Q: The target is an MD-2-related lipid-recognition domain-containing protein from Rhabditida: MTNHLRIFIDLTSRLTRRVDDLTVEVSAFKRSKGWLGCGWVYLPSFALLNSDSICRNNPSCPLAPGRQIFELPVVPSTIFTRLLKLFHQEQDVYQFEFRLRRISRPFDDLFCLAVQTRLSI

The starting antibody Fv, numbered sequentially along each chain, is: VH: QVQLVQSGAEVKKPGASVKVSCKASGYTFSKNLMNWVRQAPGQGLEWMGWIIPALDYQNYAQKVQGRVTMTADTSTSTAYMDLRSLRSDDTAVYYCARTNMNFDGSGKYRMDVWGQGTTVTVSS VL: DIVMTQTPLSLSVTPGQPASISCKSSQSLSFISRPELLYWYLQKPGQPPQLLIYEVSNRFSGVPDRFSGSGSGTDFTLKISRVEAEDVGIYYCMQNYRDPATFGQGTKVEIK

A model of the two together, with the target as the first chain:
């Protein structure tokens, strides 16, 4: 069984054309129980979850104009899994932020999503 | 007490290489990020990259990609930065700096402890 | 890369008077439900940088309470309520929201 995370996004594209030059940037955080209360500690993902091949074999691509359900594939690298194993505890909760962009427009987010989850690793 | 002690100053010619060491003490070296940051004379700070010693995994700034190698020896708690094909604009003070990566939920991600700096001069 | 822009680049202050340094990022550092990864460093003459403020507004251990940080999004400020002789040096803001970590150009603070 792969560690493939399938994320389905209900999004509305403001683009006027179908596009498939898509990239995703991922940021990660871990829930903490600090002495000042609960918060999110930045967990460096070091670009290990980023991808510019999200349209490879993806039936949601090309991204069409308007409202749609878009599948965002996430395949953690082996190095990312090893990083998590250094400090992961069974009850840990994570937040991942996904920024969907065009490769041709790297500073213009099409979509931004935050996902909170536990992980089995 | 957390401490980072760097190797001494270096004078090099263009085209040569330099290897700066950074010996750490007072914390778990292998599980925390070691950054390298440089400062050219009269200039600001420039991040060069980091290493995660336990993983032997690095991320380099694009400007130095291909010329830099960052390594770590966990048995001696020492990080190394090797910069090759030196140019005159590589003249700088090179700092190692630890990023605290305490992931038990009580720590904060911050570059909090710095070495004393190593001056590298590249001149003809 | 996220560009960090400091103003002013130089500041002469009479001892005991306040000082204020602005730092602007080229991209928002703001995220829902988490602190912004914005930091302030002081580099005293002949010394390595030292951490003053982490995550916008938290003073690092041993930093006097005359130092305070504030801001959000793209606009951040470091304030020194009463400048002392030991505060002389170059102040840098830094973001670590995404690699590469980037520093502002620095603000030199001098006593007049």
């Amino acid at each position: 069984m792969t560690n493939h995370l399938r994320i389905f996004i209900d999004l509305t594209s403001r683009l006027t054309r179908r596009v498939d030059d898509l990239t995703v940037e991922v940021s990660a955080f871990k829930r903490s129980k600090g002495w000042l209360g609960c918060g999110w500690v930045y967990l460096p993902s070091f670009a290990l979850l980023n991808s510019d091949s999200i349209c490879r074999n993806n039936p949601s691509c090309p991204l069409a104009p308007g409202r749609q359900i878009f599948e965002l594939p996430v395949v953690p690298s082996t190095i990312f899994t090893r990083l998590l194993k250094l400090f992961h505890q069974e009850q840990d909760v994570y937040q991942f932020e996904f920024r969907l962009r065009r490769i041709s427009r790297p500073f213009d987010d099409l979509f931004c999503l935050a996902v909170q989850t536990r992980l089995s690793i | 007490q957390v401490q980072l002690v760097q190797s001494g100053a270096e004078v090099k010619k263009p085209g040569a290489s330099v290897k700066v060491s950074c010996k750490a003490s007072g914390y778990t070296f292998s599980k925390n990020l070691m950054n390298w940051v440089r400062q050219a004379p009269g200039q600001g700070l420039e991040w060069m990259g980091w290493i995660i010693p336990a993983l032997d995994y690095q991320n380099y700034a694009q400007k130095v990609q291909g010329r830099v190698t960052m390594t770590a020896d966990t048995s001696t708690s020492t990080a190394y930065m090797d910069l090759r094909s030196l140019r005159s604009d590589d003249t700088a003070v090179y700092y190692c700096a630890r990023t605290n990566m305490n992931f038990d939920g009580s720590g904060k991600y911050r570059m909090d402890v710095w070495g004393q700096g190593t001056t590298v001069t590249v001149s003809s | 890369d996220i560009v960090m822009t400091q103003t002013p680049l130089s500041l002469s202050v009479t001892p005991g008077q306040p000082a204020s340094i602005s730092c602007k990022s080229s991209q928002s550092l703001s995220f829902i439900s988490r602190p912004e990864l914005l930091y302030w460093y002081l580099q005293k003459p002949g010394q390595p940088p030292q951490l003053l403020i982490y995550e916008v507004s938290n003073r690092f251990s041993g930093v006097p309470d005359r130092f305070s940080g504030s801001g959000s999004g793209t606009d951040f400020t470091l304030k020194i309520s009463r400048v002392e002789a030991e505060d002389v040096g170059i102040y840098y803001c830094m973001q670590n929201y995404r690699d590469p970590a980037t520093f502002g150009q620095g603000t030199k603070v001098e006593i007049k």

A: Every structure and outcome here comes from computational prediction, with nothing measured in a lab.

Q: What does VH Ser106Pro, in CDR-H3, do?

A: It underperforms the start in silico. Neither serine nor proline holds a steady contact with the target, so the contacts don't explain the loss. Proline restricts the backbone and may disfavor a useful loop shape.

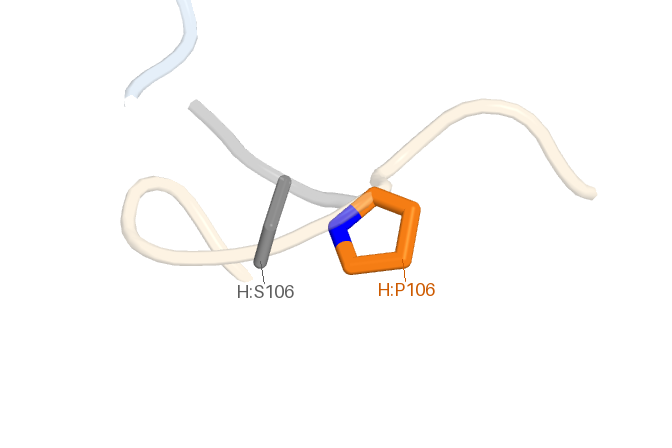
VH Ser106Pro, with the old binder overlaid on the new pose, the old side chain gray and the new one orange; target residues, blue in close-ups, are too distant to appear. Only one of the repeated predictions is pictured each time, with dashes for its possible hydrogen bonds; only those that persist from model to model count as bonds in the text.

Q: And VH Tyr57His, in CDR-H2?

A: That design comes out far behind the start in the prediction. Tyr57 rests against target Leu48 and Ile79, whereas with histidine the antibody cannot be placed reliably. A smaller, more polar ring is probably a poor partner for these aliphatic side chains.

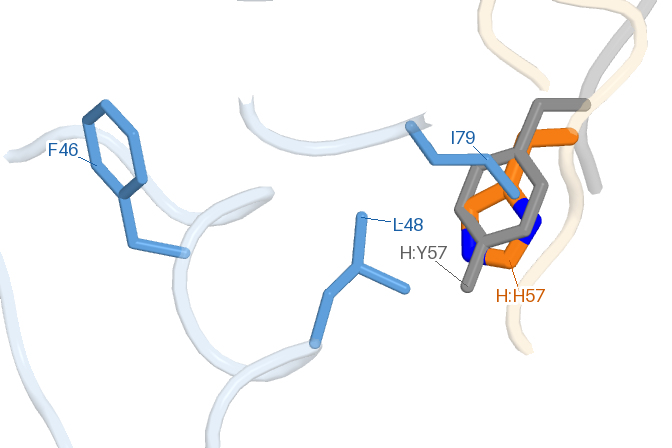
VH Tyr57His beside target Phe46, Leu48 and Ile79.

Q: How does VH Gly107Leu fare in CDR-H3?

A: The prediction puts it behind the start. Glycine only grazes target Val41, while leucine lies against target Pro44, and the binder shifts. VH Asp104 gains a backbone hydrogen bond to target Lys30, but VH Phe103 loses target Phe87 and VH Tyr109 loses Pro44. The added bulk seems to displace existing aromatic contacts.

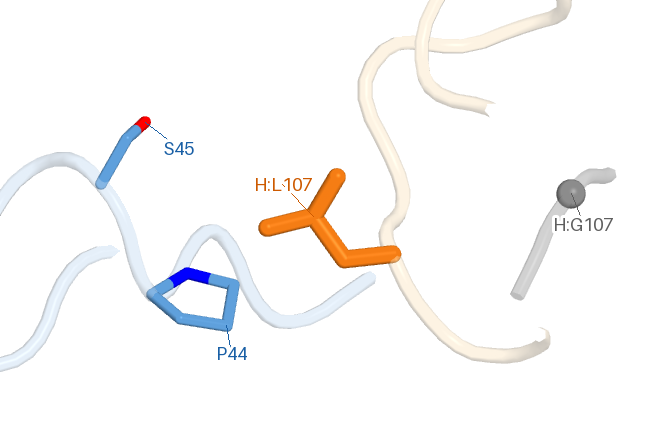
VH Gly107Leu near target Pro44 and Ser45, with the old binder overlaid on the new pose.

Q: What about VL Phe31Gln, in CDR-L1?

A: In silico it comes out about level with the start, which remains the running best. Phenylalanine lies against target Glu97 and Arg99, while glutamine merely brushes target Tyr42. VL Arg98 also ceases to sit near target Arg99, so reduced charge repulsion may offset the lost packing.

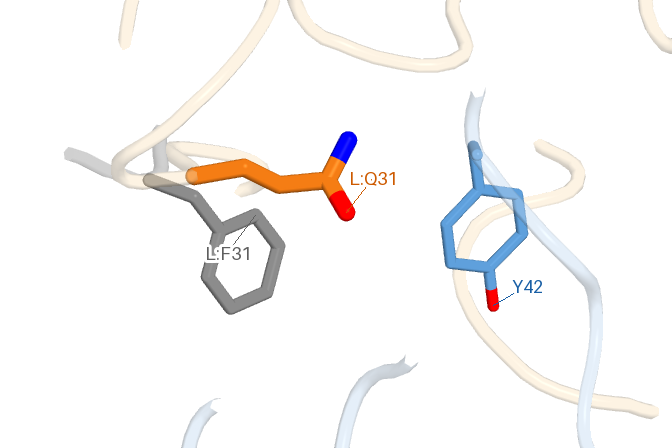
VL Phe31Gln near target Tyr42, with the old binder overlaid on the new pose.

Q: What does VH Leu55Tyr do in CDR-H2?

A: It falls far behind the start in the prediction. Leu55 nestles against target Arg82, Leu83 and Leu86 in a helical region, and tyrosine leaves the complex without a dependable arrangement. The longer, rigid side chain may not fit there.

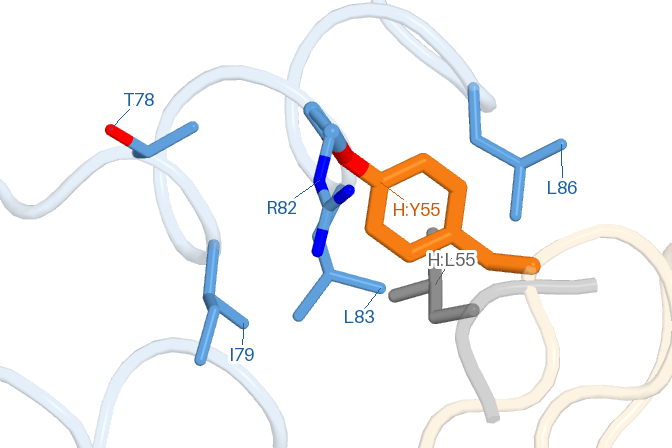
VH Leu55Tyr beside target Ile79, Arg82, Leu83 and Leu86.

Q: And VL Ser30Leu, in CDR-L1?

A: This design outperforms the start in silico and becomes the running best. Serine has no lasting target contact, whereas Leu30 makes a backbone hydrogen bond to target Arg99. Neighboring VL Phe31 trades Arg99 for target Ser27, Phe29 and Tyr42, and VL Arg98 is no longer close to Arg99's like charge. Leucine's side chain cannot hydrogen-bond, so it probably helps indirectly, by changing how the loop meets the target's strands.

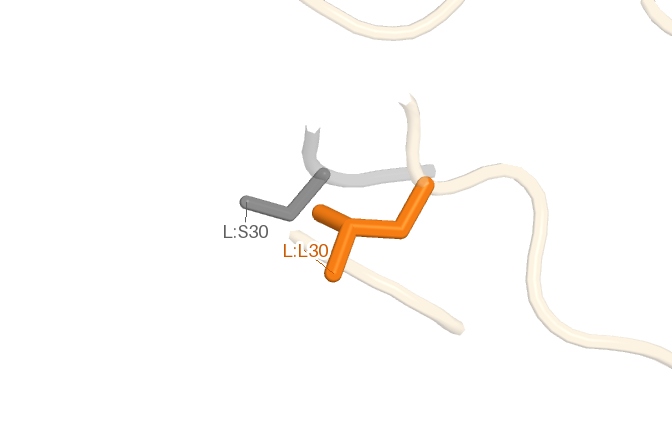
VL Ser30Leu, with no target residue near enough to be drawn.

Q: With VL Leu30 in place, what does VH Tyr57His do?

A: It underperforms the running best by a wide margin in silico. Tyrosine still covers target Leu48 and Ile79, and histidine again yields no trustworthy placement.

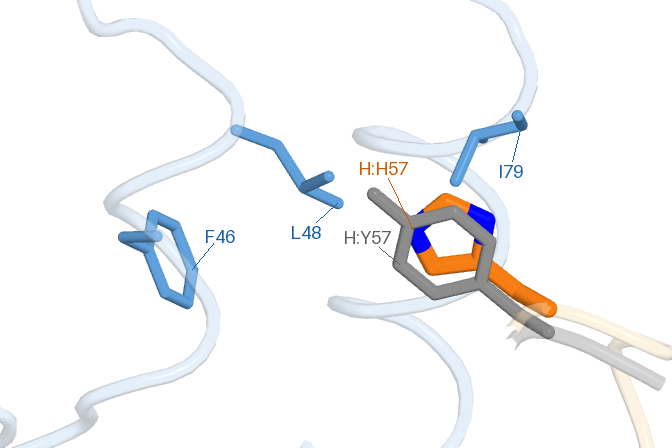
VH Tyr57His with target Phe46, Leu48 and Ile79.

Q: And VH Ser106Pro on this background?

A: It comes out behind in the prediction. Position 106 lacks a steady target contact either way. VH Ala54 gains target Leu86, but VH Ile52 loses target Phe46, VH Tyr109 loses target Tyr42, and the VL Leu30 hydrogen bond disappears. A constrained CDR-H3 may disturb the fit at a distance.

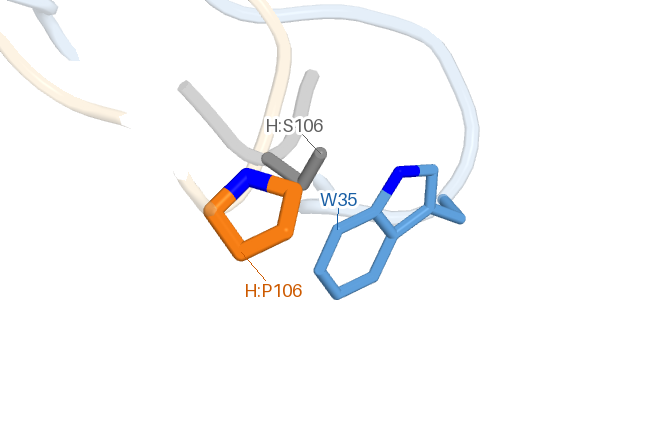
VH Ser106Pro near target Trp35, with the old binder overlaid on the new pose.

Q: What happens with VH Tyr109Leu, in CDR-H3?

A: In silico, it underperforms the running best. Tyrosine spans target Tyr42 and Pro44, while leucine reaches only Pro44. Despite some new contacts elsewhere, VL Leu30 loses its hydrogen bond and VL Phe31 loses target Ser27 and Phe29. The ring's reach appears to matter beyond simple hydrophobicity.

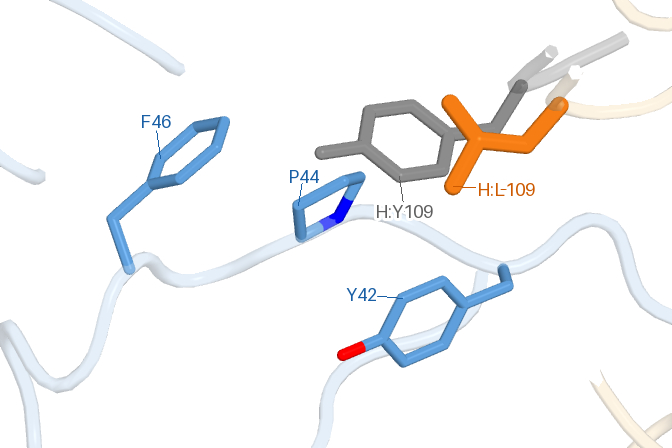
VH Tyr109Leu beside target Tyr42, Pro44 and Phe46.

Q: How about VH Phe103Gln, also in CDR-H3?

A: The prediction leaves it far behind. Phenylalanine sits against a hydrophobic patch of target Val41, Leu43, Pro44 and Phe87. Glutamine keeps only Phe87, the binder moves, and VH Met101 loses target Phe46. A polar amide is probably a poor substitute for a ring on so oily a surface.

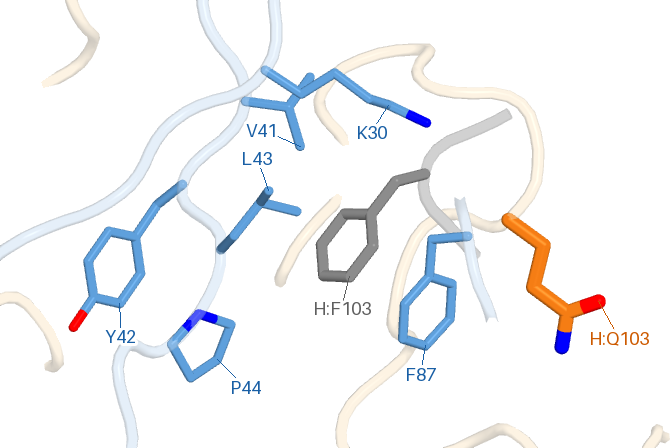
VH Phe103Gln among target residues including Val41, Leu43, Pro44 and Phe87.

Q: What does VL Ser33Arg do in CDR-L1?

A: It underperforms heavily in silico. Serine tucks against target Phe29 and Trp40, hydrogen-bonds to target Gln95 and Glu97, and adds a backbone hydrogen bond to Glu97. With arginine, no reliable complex emerges. Although it could in principle pair with the glutamate, it is probably too large for this niche.

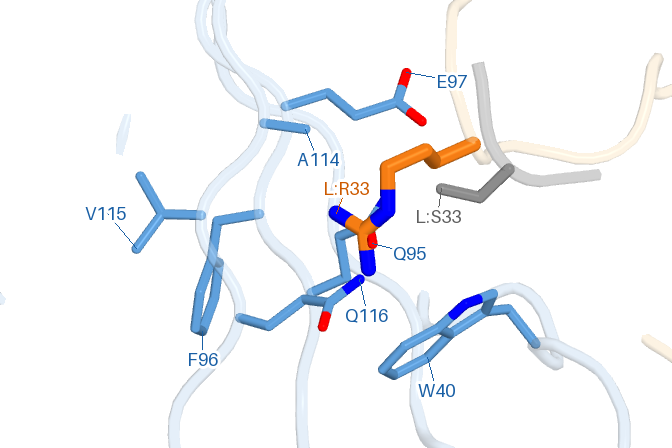
VL Ser33Arg overlaid on the earlier design's pose, near target residues including Trp40, Gln95 and Glu97.

Q: And VL Gln27Tyr, in that loop too?

A: It comes out behind the running best in the prediction. Both residues touch target Phe107, and tyrosine adds hydrogen bonds to target Arg99 and Arg101. However, VL Phe31 leaves target Phe29 and Tyr42 for Arg99, and VL Ser33 loses target Trp40. The new bonds apparently don't repay the lost packing.

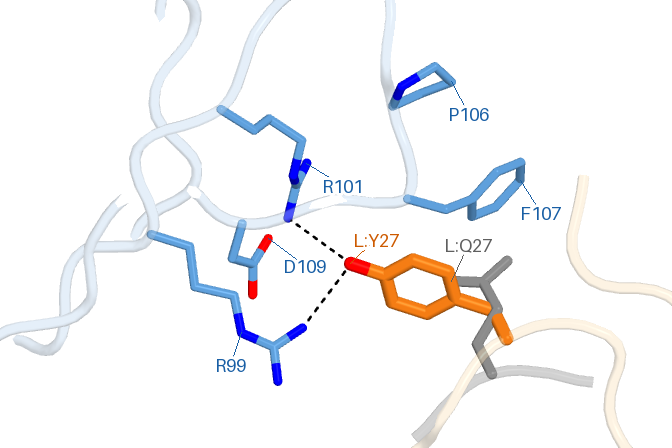
VL Gln27Tyr near target residues including Arg99, Arg101 and Phe107.

Q: How does VH Tyr57Ile fare?

A: It trails far behind in the prediction. Isoleucine keeps tyrosine's contact with target Leu48 but misses Ile79, and VH Ile52 loses target Phe46. Together with the histidine designs, this suggests that neither a ring nor hydrophobicity is enough without tyrosine's size and reach.

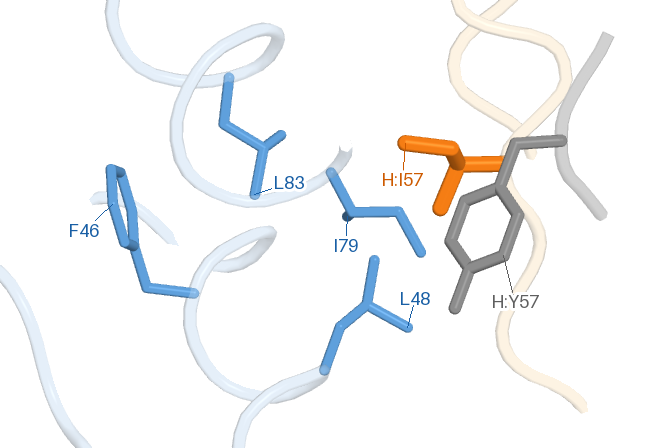
VH Tyr57Ile with target Phe46, Leu48, Ile79 and Leu83.

Q: What about VH Leu33Tyr, in CDR-H1?

A: This design greatly underperforms the running best in silico. Leucine lies against target Phe46, whereas tyrosine hydrogen-bonds to target Ser45. The binder shifts, and VH Trp50, Ile52 and Met101 all lose Phe46. The larger side chain seems to break up a hydrophobic cluster.

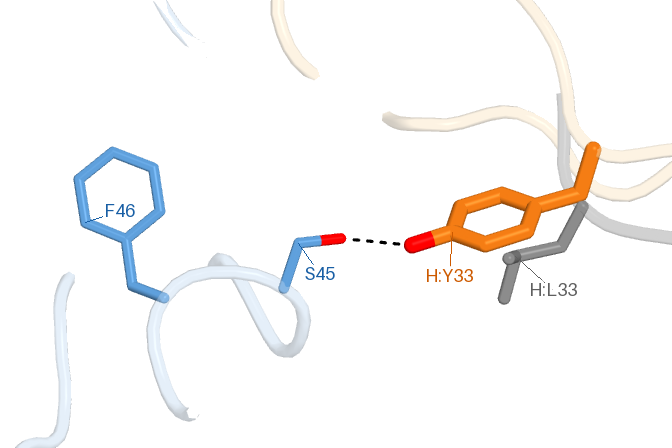
VH Leu33Tyr beside target Ser45 and Phe46.

Q: And VL Arg34Met, in CDR-L1?

A: It comes out ahead in the prediction and becomes the running best. Arginine lies against target Phe29 and Trp40 and hydrogen-bonds to the Trp40 backbone. Methionine keeps Phe29 and exchanges Trp40 for target Tyr42, while VH Ala54 gains target Leu86. A flexible, uncharged side chain plausibly suits this aromatic surface better.

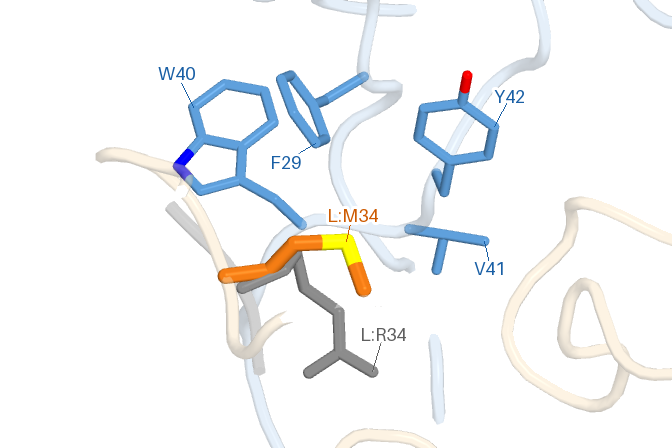
VL Arg34Met with target Phe29, Trp40, Val41 and Tyr42.

Q: Which design is best overall?

A: The one carrying VL Ser30Leu/Arg34Met, which far outperforms the start in silico and has a confidently predicted interface: VH: QVQLVQSGAEVKKPGASVKVSCKASGYTFSKNLMNWVRQAPGQGLEWMGWIIPALDYQNYAQKVQGRVTMTADTSTSTAYMDLRSLRSDDTAVYYCARTNMNFDGSGKYRMDVWGQGTTVTVSS VL: DIVMTQTPLSLSVTPGQPASISCKSSQSLLFISMPELLYWYLQKPGQPPQLLIYEVSNRFSGVPDRFSGSGSGTDFTLKISRVEAEDVGIYYCMQNYRDPATFGQGTKVEIK

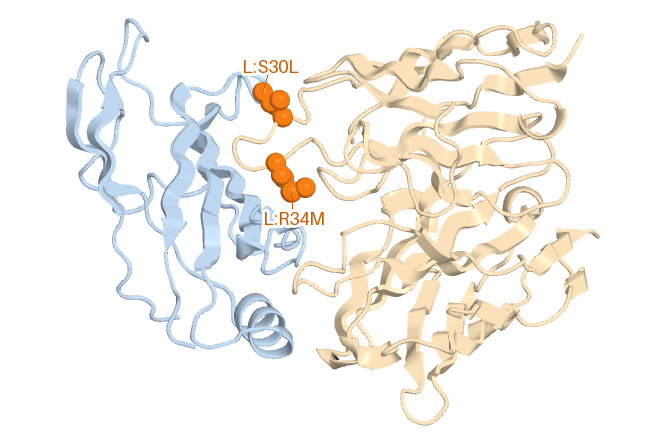
The whole final complex, with the target pale blue, the binder pale orange and the VL Ser30Leu/Arg34Met side chains as orange spheres.

Q: So what does this target want from a binder?

A: On VH, the predictions favor closely fitted hydrophobic side chains: Leu33, Trp50 and Ile52 around target Phe46, and Leu55 against the target's helical region. They favor large aromatics where reach matters, with Tyr57 across target Leu48 and Ile79, Phe103 on target Leu43, Pro44 and Phe87, and Tyr109 on target Tyr42 and Pro44.

On VL, they favor a CDR-L1 seated on the target's strands, with leucine at 30, a small hydrogen-bonding serine at 33, and methionine at 34 against target Phe29 and Tyr42. VL Phe31 shares that patch, though glutamine is tolerated there in the starting design.

They disfavor added bulk at VH 33, 55 and 107 or VL 33, smaller replacements for VH Tyr57, Phe103 and Tyr109, proline at VH 106, and new hydrogen bonds that come at the cost of packing against the target's aromatic residues.